Researcher: How does a small helical binder cover a strand surface rich in leucine and tryptophan while also satisfying the polar loops beside it? The target is a lipocalin-like domain-containing protein from an Acidobacteriota bacterium.

Target sequence: MRKYVFGACLVLAASAFGQGARSADPIFGRWMMDQTRSVNNRNGDHAKFPTQHVRILAPEAGGVRNTLADSPTSSPTYSYAAPFDGKDHPDSRTPGKDQTLAHWHLAPDLIVRLQKTDGKASEWVIYTVSSDGKTFTSISWAPSKPDLQDVQVFTRGN

Starting minibinder, 87 residues: MSEEIEFTPEQEELYELFVILFAAVATGNKELGEKVIEQMKKYGLKHFEDILKPFHGRQRRILEAIIEQFEKNDGKFNFEALIEVMR

Modelled complex:
């Protein structure tokens, strides 16, 4: 039996929605963290965010450029580009490590990301935008502990 | 760093489908959710029960609710009920 059900479903879903990067998609924007609604529970400690993180999602080459900074005035913690093709691509944030990212643009308001480490799933991420286009939410977890989630909530900025 | 769980190929497929379903429920995307549920029907109720082991907490409760719907409603999907469980 092939593991194609997930890949085939996501590939078909991306194809059916015509989901290359589009500048009008509501998920693209400059997003300012709402620290009061954000909690990193990956370690079970309900950690708060001491600064207002900034996330910028922009269309780039049939995919996304994803930029994160720890505050509005700091240099980016990271910036990477990745296509919405559901395929494993080397994670440019971790050169020299066997880590890959795959992205699916399942709807104008929904991106799913899978990180693999040494060929095994190590982190899932869901990016969503509210129906009014003003709230962005990132939910991430490790496959072995899906109830221990990092939940980051952002509002649209300039 | 992540902890690894040894998955069977069927558990991996169902875990992936469940992630998409969780995303569909979280965003209120009924169309995507129904497409995913239709794919999950290939696996029969036994296969759904096989994937419960790695899930805990909220995600486990959603998966248990899906199984219950398949048992009670011949696989018909009540999306609003799943949203309520997610709360």
């Amino acid at each position: 039996m092939r593991k194609y059900v997930f890949g085939a479903c996501l590939v078909l879903a991306a194809s059916a929605f015509g989901q290359g990067a589009r500048s009008a998609d509501p998920i693209f924007g400059r997003w300012m963290m709402d620290q009061t609604r954000s909690v990193n529970n990956r370690n079970g400690d309900h950690a708060k965010f001491p600064t207002q993180h900034v996330r910028i999602l922009a269309p780039e080459a049939g995919g996304v450029r994803n930029t994160l900074a720890d505050s509005p005035t700091s240099s980016p913690t990271y910036s990477y580009a990745a296509p919405f093709d559901g395929k494993d691509h080397p994670d440019s944030r971790t050169p020299g490590k066997d880590q890959t990212l795959a992205h699916w643009h399942l709807a104008p308001d929904l991106i799913v990301r899978l990180q693999k480490t040494d060929g095994k799933a190590s982190e899932w991420v869901i990016y969503t935008v509210s129906s009014d286009g003003k709230t962005f939410t990132s939910i991430s977890w490790a496959p072995s502990k899906p109830d221990l989630q990092d939940v980051q909530v952002f509002t649209r900025g300039n | 760093m992540s902890e690894e769980i040894e998955f069977t190929p069927e558990q991996e497929e169902l875990y992936e489908l469940f992630v998409i379903l969780f995303a569909a429920v979280a965003t209120g995307n009924k169309e995507l959710g129904e497409k995913v549920i239709e794919q999950m029907k290939k696996y029969g109720l036994k296969h759904f029960e096989d994937i419960l082991k790695p899930f805990h907490g909220r995600q486990r409760r959603i998966l248990e609710a899906i199984i219950e719907q398949f048992e009670k409603n011949d696989g018909k999907f009540n999306f609003e009920a799943l949203i309520e469980v997610m709360r």

Modeller: It has to bury nonpolar surface without stranding polar groups. All structures and binding effects discussed here are computed predictions, not laboratory measurements.

Researcher: The first trial is Thr27Arg in the binder's helix 1, where threonine rests against target Leu110 and Thr128. What happens?

Modeller: It outperforms the starting design in silico and becomes the parent sequence. The binder shifts, and Arg27 forms a salt bridge with target Asp109, hydrogen-bonds to the Val129 backbone and touches Thr128 and Ser130. Its length and charge probably suit this polar rim.

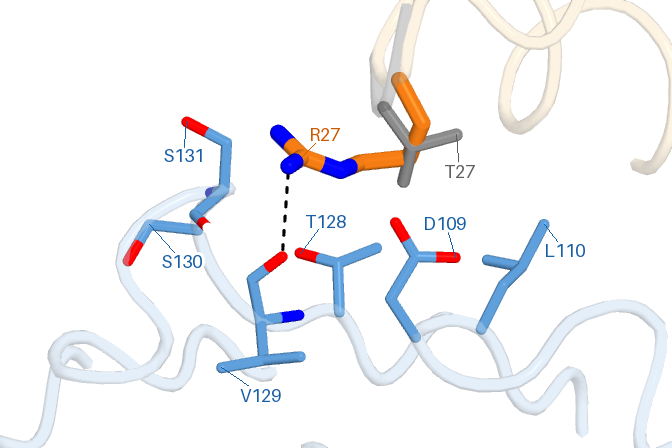
Thr27Arg is shown with the old side chain gray, the new one orange, and target residues including Asp109 and Val129 blue. Throughout, dashed lines are the polar contacts of just the one model drawn; only those that persist from model to model count as bonds in the text.

Researcher: What about Glu6Lys with Pro54Asp, both in binder loops? Glu6 has no steady partner, while Pro54 touches target Ser144 and Pro146.

Modeller: The pair underperforms badly in silico, and no reliable binding arrangement emerges. Losing proline's rigidity may matter, but the two replacements cannot be separated.

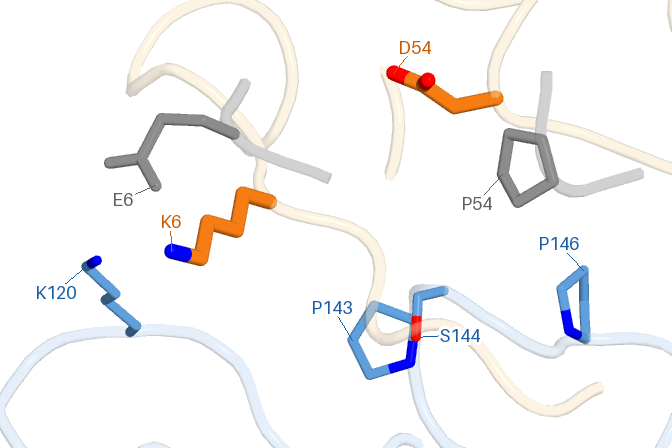
Pro54Asp and Glu6Lys are overlaid on the earlier pose, with target Lys120, Ser144 and Pro146.

Researcher: Binder Val19, in helix 1, sits among target Trp124, Ile126 and Trp141. How does Val19Tyr fare?

Modeller: In silico it underperforms the parent sequence by a wide margin. The binder cannot be placed with confidence, perhaps because the ring overfills valine's space.

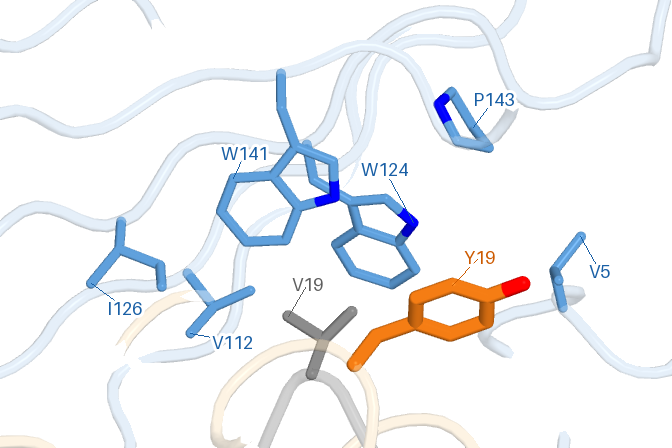
Val19Tyr appears with target Trp124, Ile126 and Trp141.

Researcher: And Glu13Phe with Pro54Val? Glu13 in helix 1 touches target Phe6, and Pro54 meets target Ser144 and Pro146.

Modeller: This greatly underperforms in silico, leaving no dependable pose. Both trials that remove Pro54 go this way, hinting that it shapes the binder's loop, though neither isolates it.

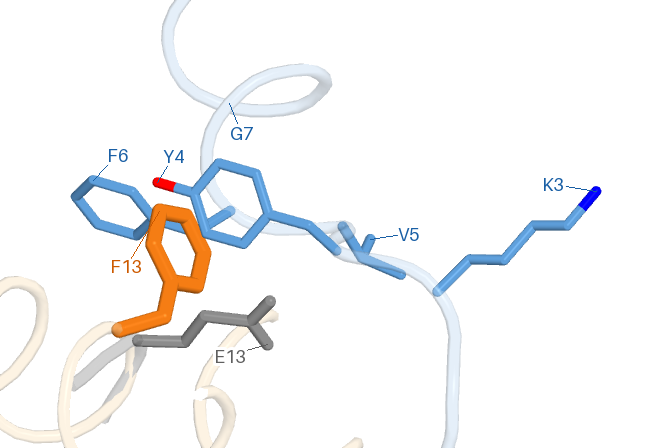
Glu13Phe is overlaid on the earlier pose near target Val5 and Phe6.

Researcher: Suppose Glu6Leu, at that free loop position, accompanies Arg27Ile. Arginine currently engages target Asp109, Thr128, Val129 and Ser130.

Modeller: The combination underperforms in silico, so Arg27 stays. Leu6 finds no steady partner, and Ile27 touches target Leu110 and Thr128, as threonine does in the starting design. The lost salt bridge and hydrogen bond are the likely cost.

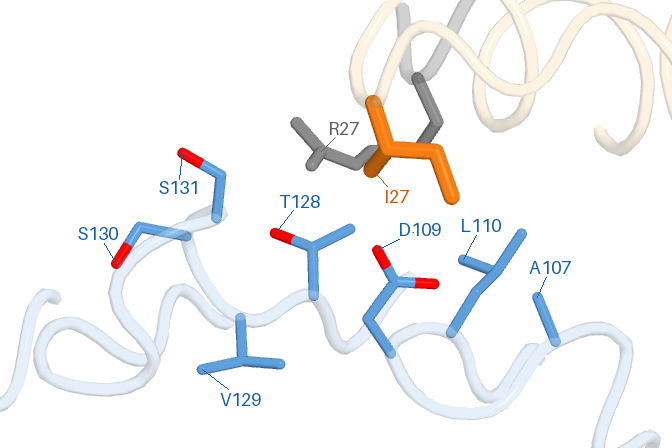
Arg27Ile is drawn with target Asp109, Leu110 and Thr128.

Researcher: What of Thr8Asn with Ile20Met? Thr8 is a loop residue without steady contacts, and Ile20 in helix 1 touches target Leu106.

Modeller: Together they outperform the parent sequence in silico, and both are carried forward. Asn8 remains free, while Met20 reaches target Ala14, Phe17 and Trp104 as well as Leu106. Binder Ile5 also gains contact with target Ser144. Flexible methionine plausibly fills a nonpolar hollow, although Asn8 may contribute.

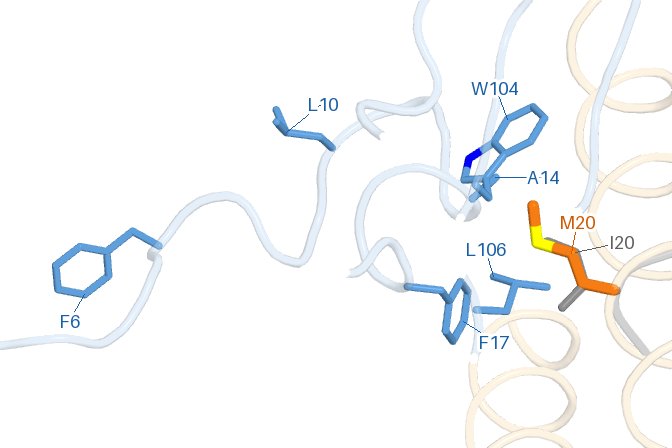
Ile20Met appears with target Ala14, Phe17, Trp104 and Leu106.

Researcher: With methionine touching those target residues, what does Met20Val do?

Modeller: It underperforms severely in silico, with no trustworthy pose. Position 20 clearly matters to the prediction, and a short, branched side chain probably cannot span the hollow.

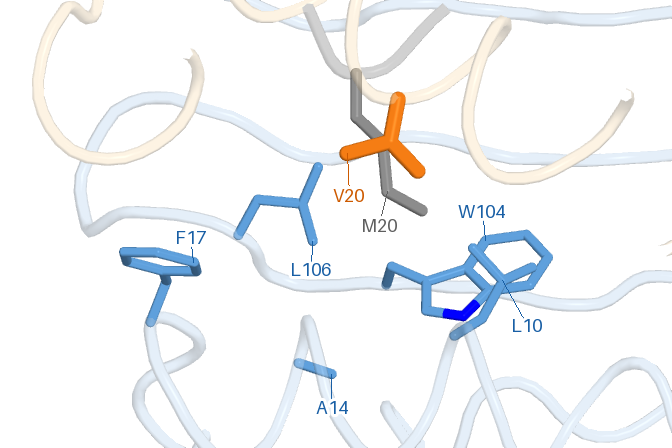
Met20Val is shown with target Phe17, Trp104 and Leu106.

Researcher: Ile5, in the binder's opening loop, leans on target Ser144. How about Ile5His?

Modeller: It roughly matches the parent sequence in silico and is not kept. His5 has no steady partner, suggesting that this contact is dispensable.

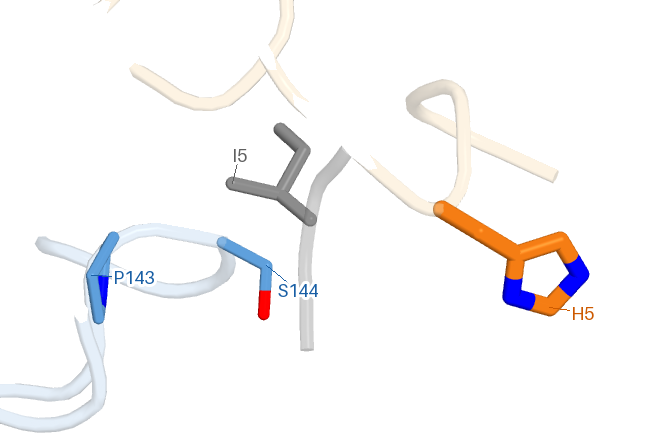
Ile5His appears with target Pro143 and Ser144.

Researcher: What follows from Val19Trp, where valine meets target Trp124, Ile126 and Trp141?

Modeller: The variant underperforms heavily in silico, and its placement is uncertain. As with tyrosine, crowding seems likely, however well an aromatic ring matches these neighbours chemically.

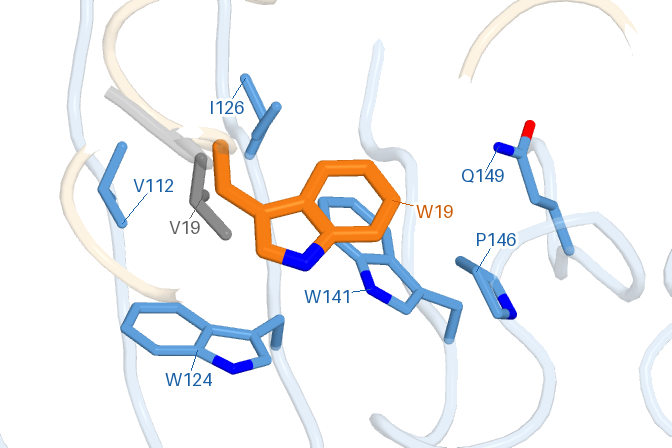
Val19Trp is overlaid on the earlier pose among target Trp124, Ile126 and Trp141.

Researcher: Glu4Asp shortens a binder loop residue that touches target Lys120. What is the result?

Modeller: It comes out about level in silico, and Glu4 stays. The binder shifts, and Asp4 only grazes target Ser144. Side-chain length appears unimportant here.

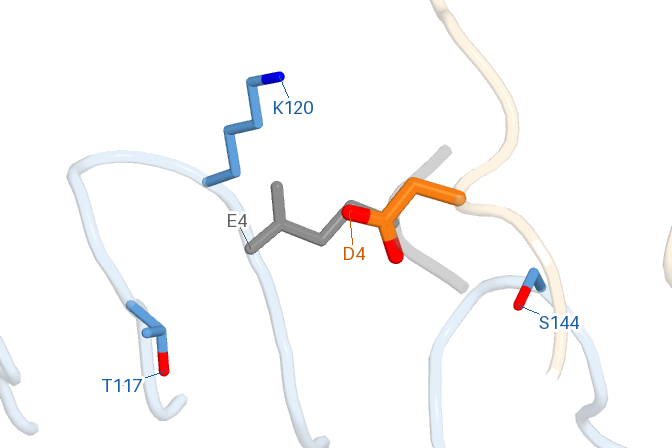
Glu4Asp is drawn with target Lys120 and Ser144.

Researcher: And Val19Met, at the valine lying against the target's two tryptophans and Ile126?

Modeller: In silico, methionine greatly underperforms valine, giving no reliable pose. Even a flexible side chain is poorly tolerated, so the space probably calls for something compact.

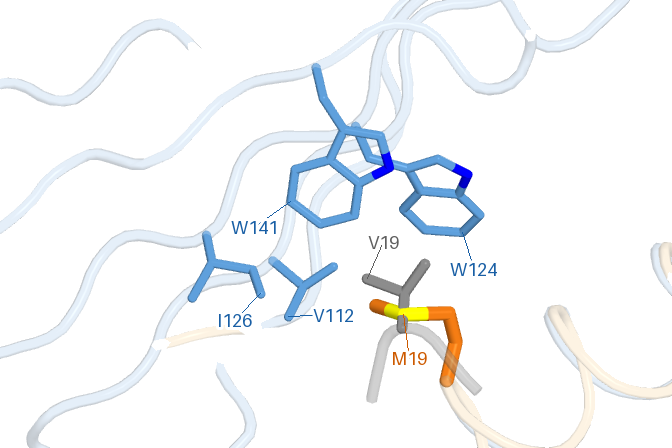
Val19Met appears with target Val112, Trp124, Ile126 and Trp141.

Researcher: Phe22Tyr adds a hydroxyl to a helix 1 ring that touches target Ile126. How does it compare?

Modeller: Tyrosine outperforms phenylalanine in silico and joins the parent sequence. It keeps target Ile126, adds Trp141 and hydrogen-bonds to Gln149, so it likely suits the boundary between nonpolar and polar surface. The pose shifts too: binder Val19 gains target Val112 and binder Gln59 gains target Pro146, while binder residues 54 to 56 lose contacts.

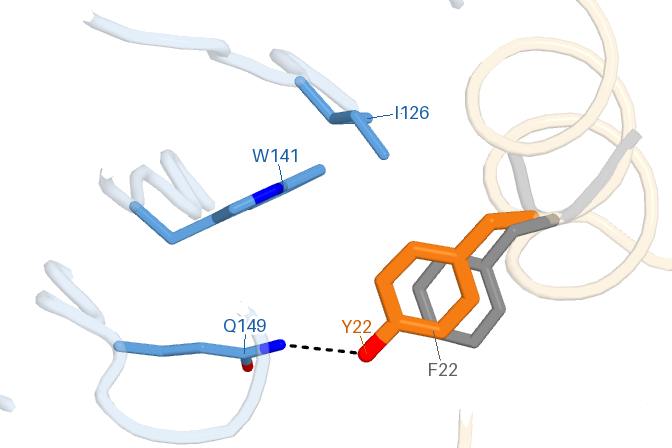
Phe22Tyr is shown with target Ile126, Trp141 and Gln149.

Researcher: Consider Glu3Asp with Lys72Asn. Loop residue Glu3 brushes target Ser144 and Lys145, and Lys72 in helix 4 has no steady target contact.

Modeller: This pair underperforms in silico. Neither new residue holds a target contact, and the small change at the interface does not explain the result.

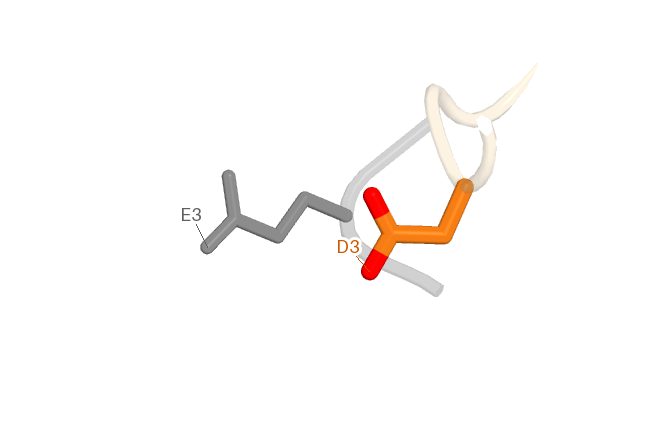
Glu3Asp is shown with the old binder overlaid on the new pose and no target residue close enough to draw.

Researcher: What about Glu16Asp with Lys30Glu? Glu16 in helix 1 lies against target Leu10 and Trp124, while Lys30 in helix 2 has no steady partner.

Modeller: They underperform sharply in silico. Asp16 retains only Trp124, and Glu30 stays free. The pose shifts, and binder Val19 loses target Val112 and Ile126, although binder Glu4 gains a salt bridge to target Lys120. Lost packing may be responsible, but this trial alone cannot say which replacement matters.

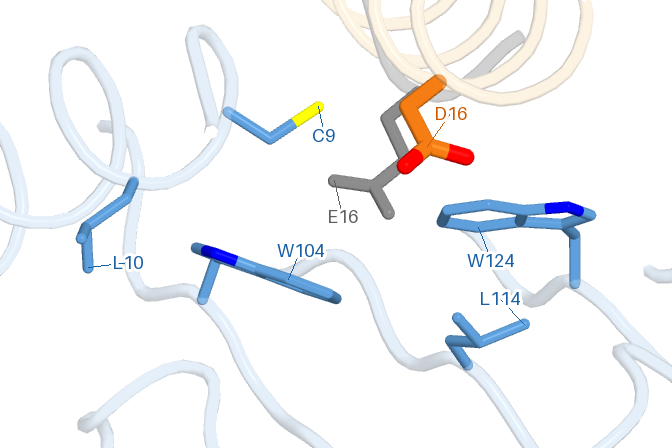
Glu16Asp appears with target Cys9, Leu10 and Trp124.

Researcher: And Glu16Asp alone, starting from the same contacts with target Leu10 and Trp124?

Modeller: It too underperforms by a large margin in silico, so this replacement suffices. Asp16 keeps Trp124 but loses Leu10. Binder Glu13, Val19 and Met20 lose target Leu10, Val112 and Phe17 respectively, despite some gains elsewhere. Since the charge is unchanged, glutamate's extra methylene probably matters, for reach or for helix stability.

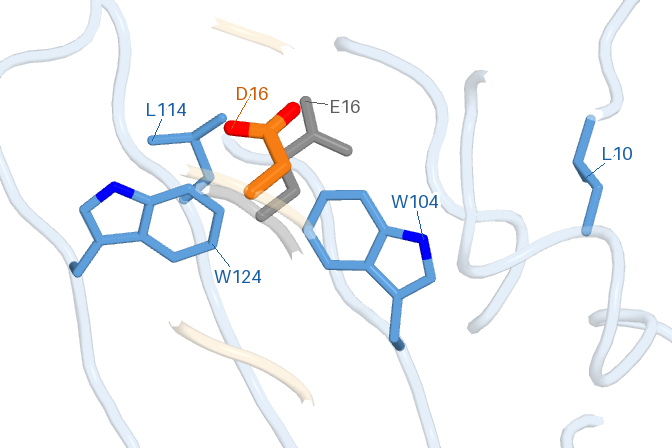
Glu16Asp is drawn with target Leu10, Trp104, Leu114 and Trp124.

Researcher: Binder Leu32, in helix 2, touches target Leu106. What does Leu32Val do?

Modeller: Valine underperforms leucine in silico. It still touches Leu106, but the binder shifts: Val19 loses target Val112 and Ile126, and Tyr22 loses its hydrogen bond to target Gln149. Leucine's length may help keep helix 1 seated.

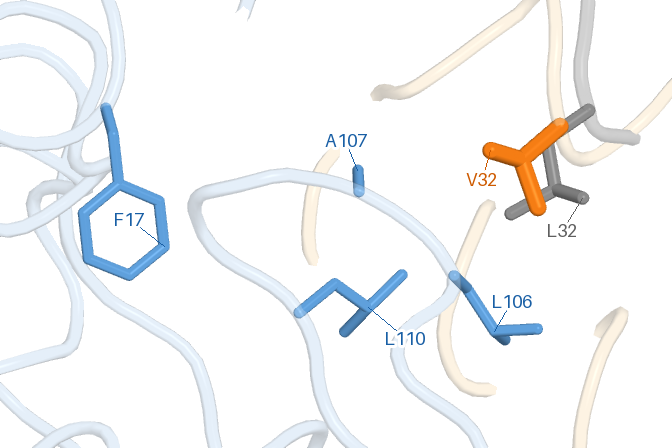
Leu32Val appears with target Phe17, Leu106 and Leu110.

Researcher: How about Ala26Val with Gln39Glu? Ala26 in helix 1 has no steady contact, and Gln39 in helix 2 rests on target Phe17.

Modeller: Against the parent sequence, they underperform in silico. Val26 only skims target Thr128 and Ile139, Glu39 only skims target Ala13 and Phe17, and binder Val19 loses target Val112 and Ile126. Either added bulk or a charge beside an aromatic ring could be responsible.

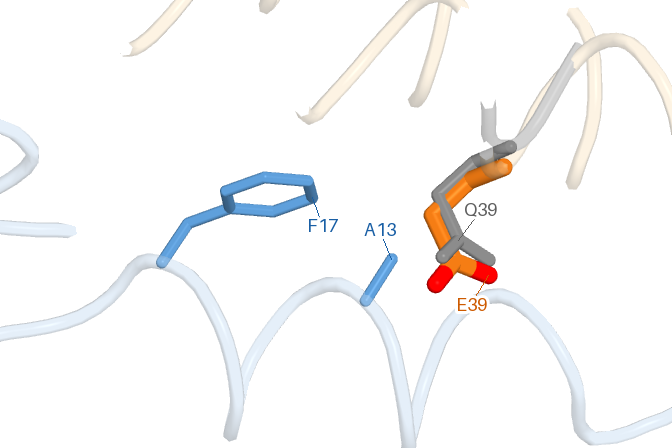
Gln39Glu is shown with target Ala13 and Phe17.

Researcher: Which design is best overall?

Modeller: The one carrying Thr8Asn, Ile20Met, Phe22Tyr and Thr27Arg. It far outperforms the start in silico, and its interface is predicted with confidence.

Final sequence: MSEEIEFNPEQEELYELFVMLYAAVARGNKELGEKVIEQMKKYGLKHFEDILKPFHGRQRRILEAIIEQFEKNDGKFNFEALIEVMR

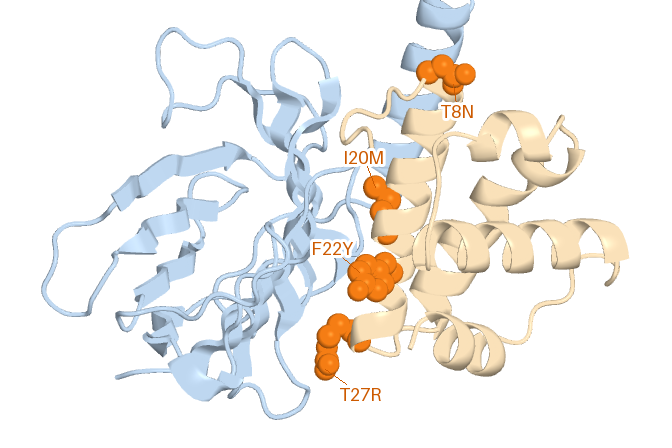
The final complex has the target pale blue, the binder pale orange, and side chains that differ from the start as orange spheres.

Researcher: So what does this target want from a binder?

Modeller: The predictions favor an interface carried by helix 1. At its centre are compact Val19 against target Trp124 and Trp141, long, flexible Met20 against target Phe17, Trp104 and Leu106, and Glu16 reaching target Leu10. At its edges, Tyr22 hydrogen-bonds to target Gln149 and Arg27 pairs with target Asp109. Binder Tyr15 and Ala23 also make contacts, though no trial varies them, and Leu32 lends support from helix 2.

The predictions argue against enlarging binder position 19, shortening 16, 20 or 32, and, less certainly, removing Pro54. They favor closely fitted nonpolar packing, bordered by polar side chains long enough to reach their partners.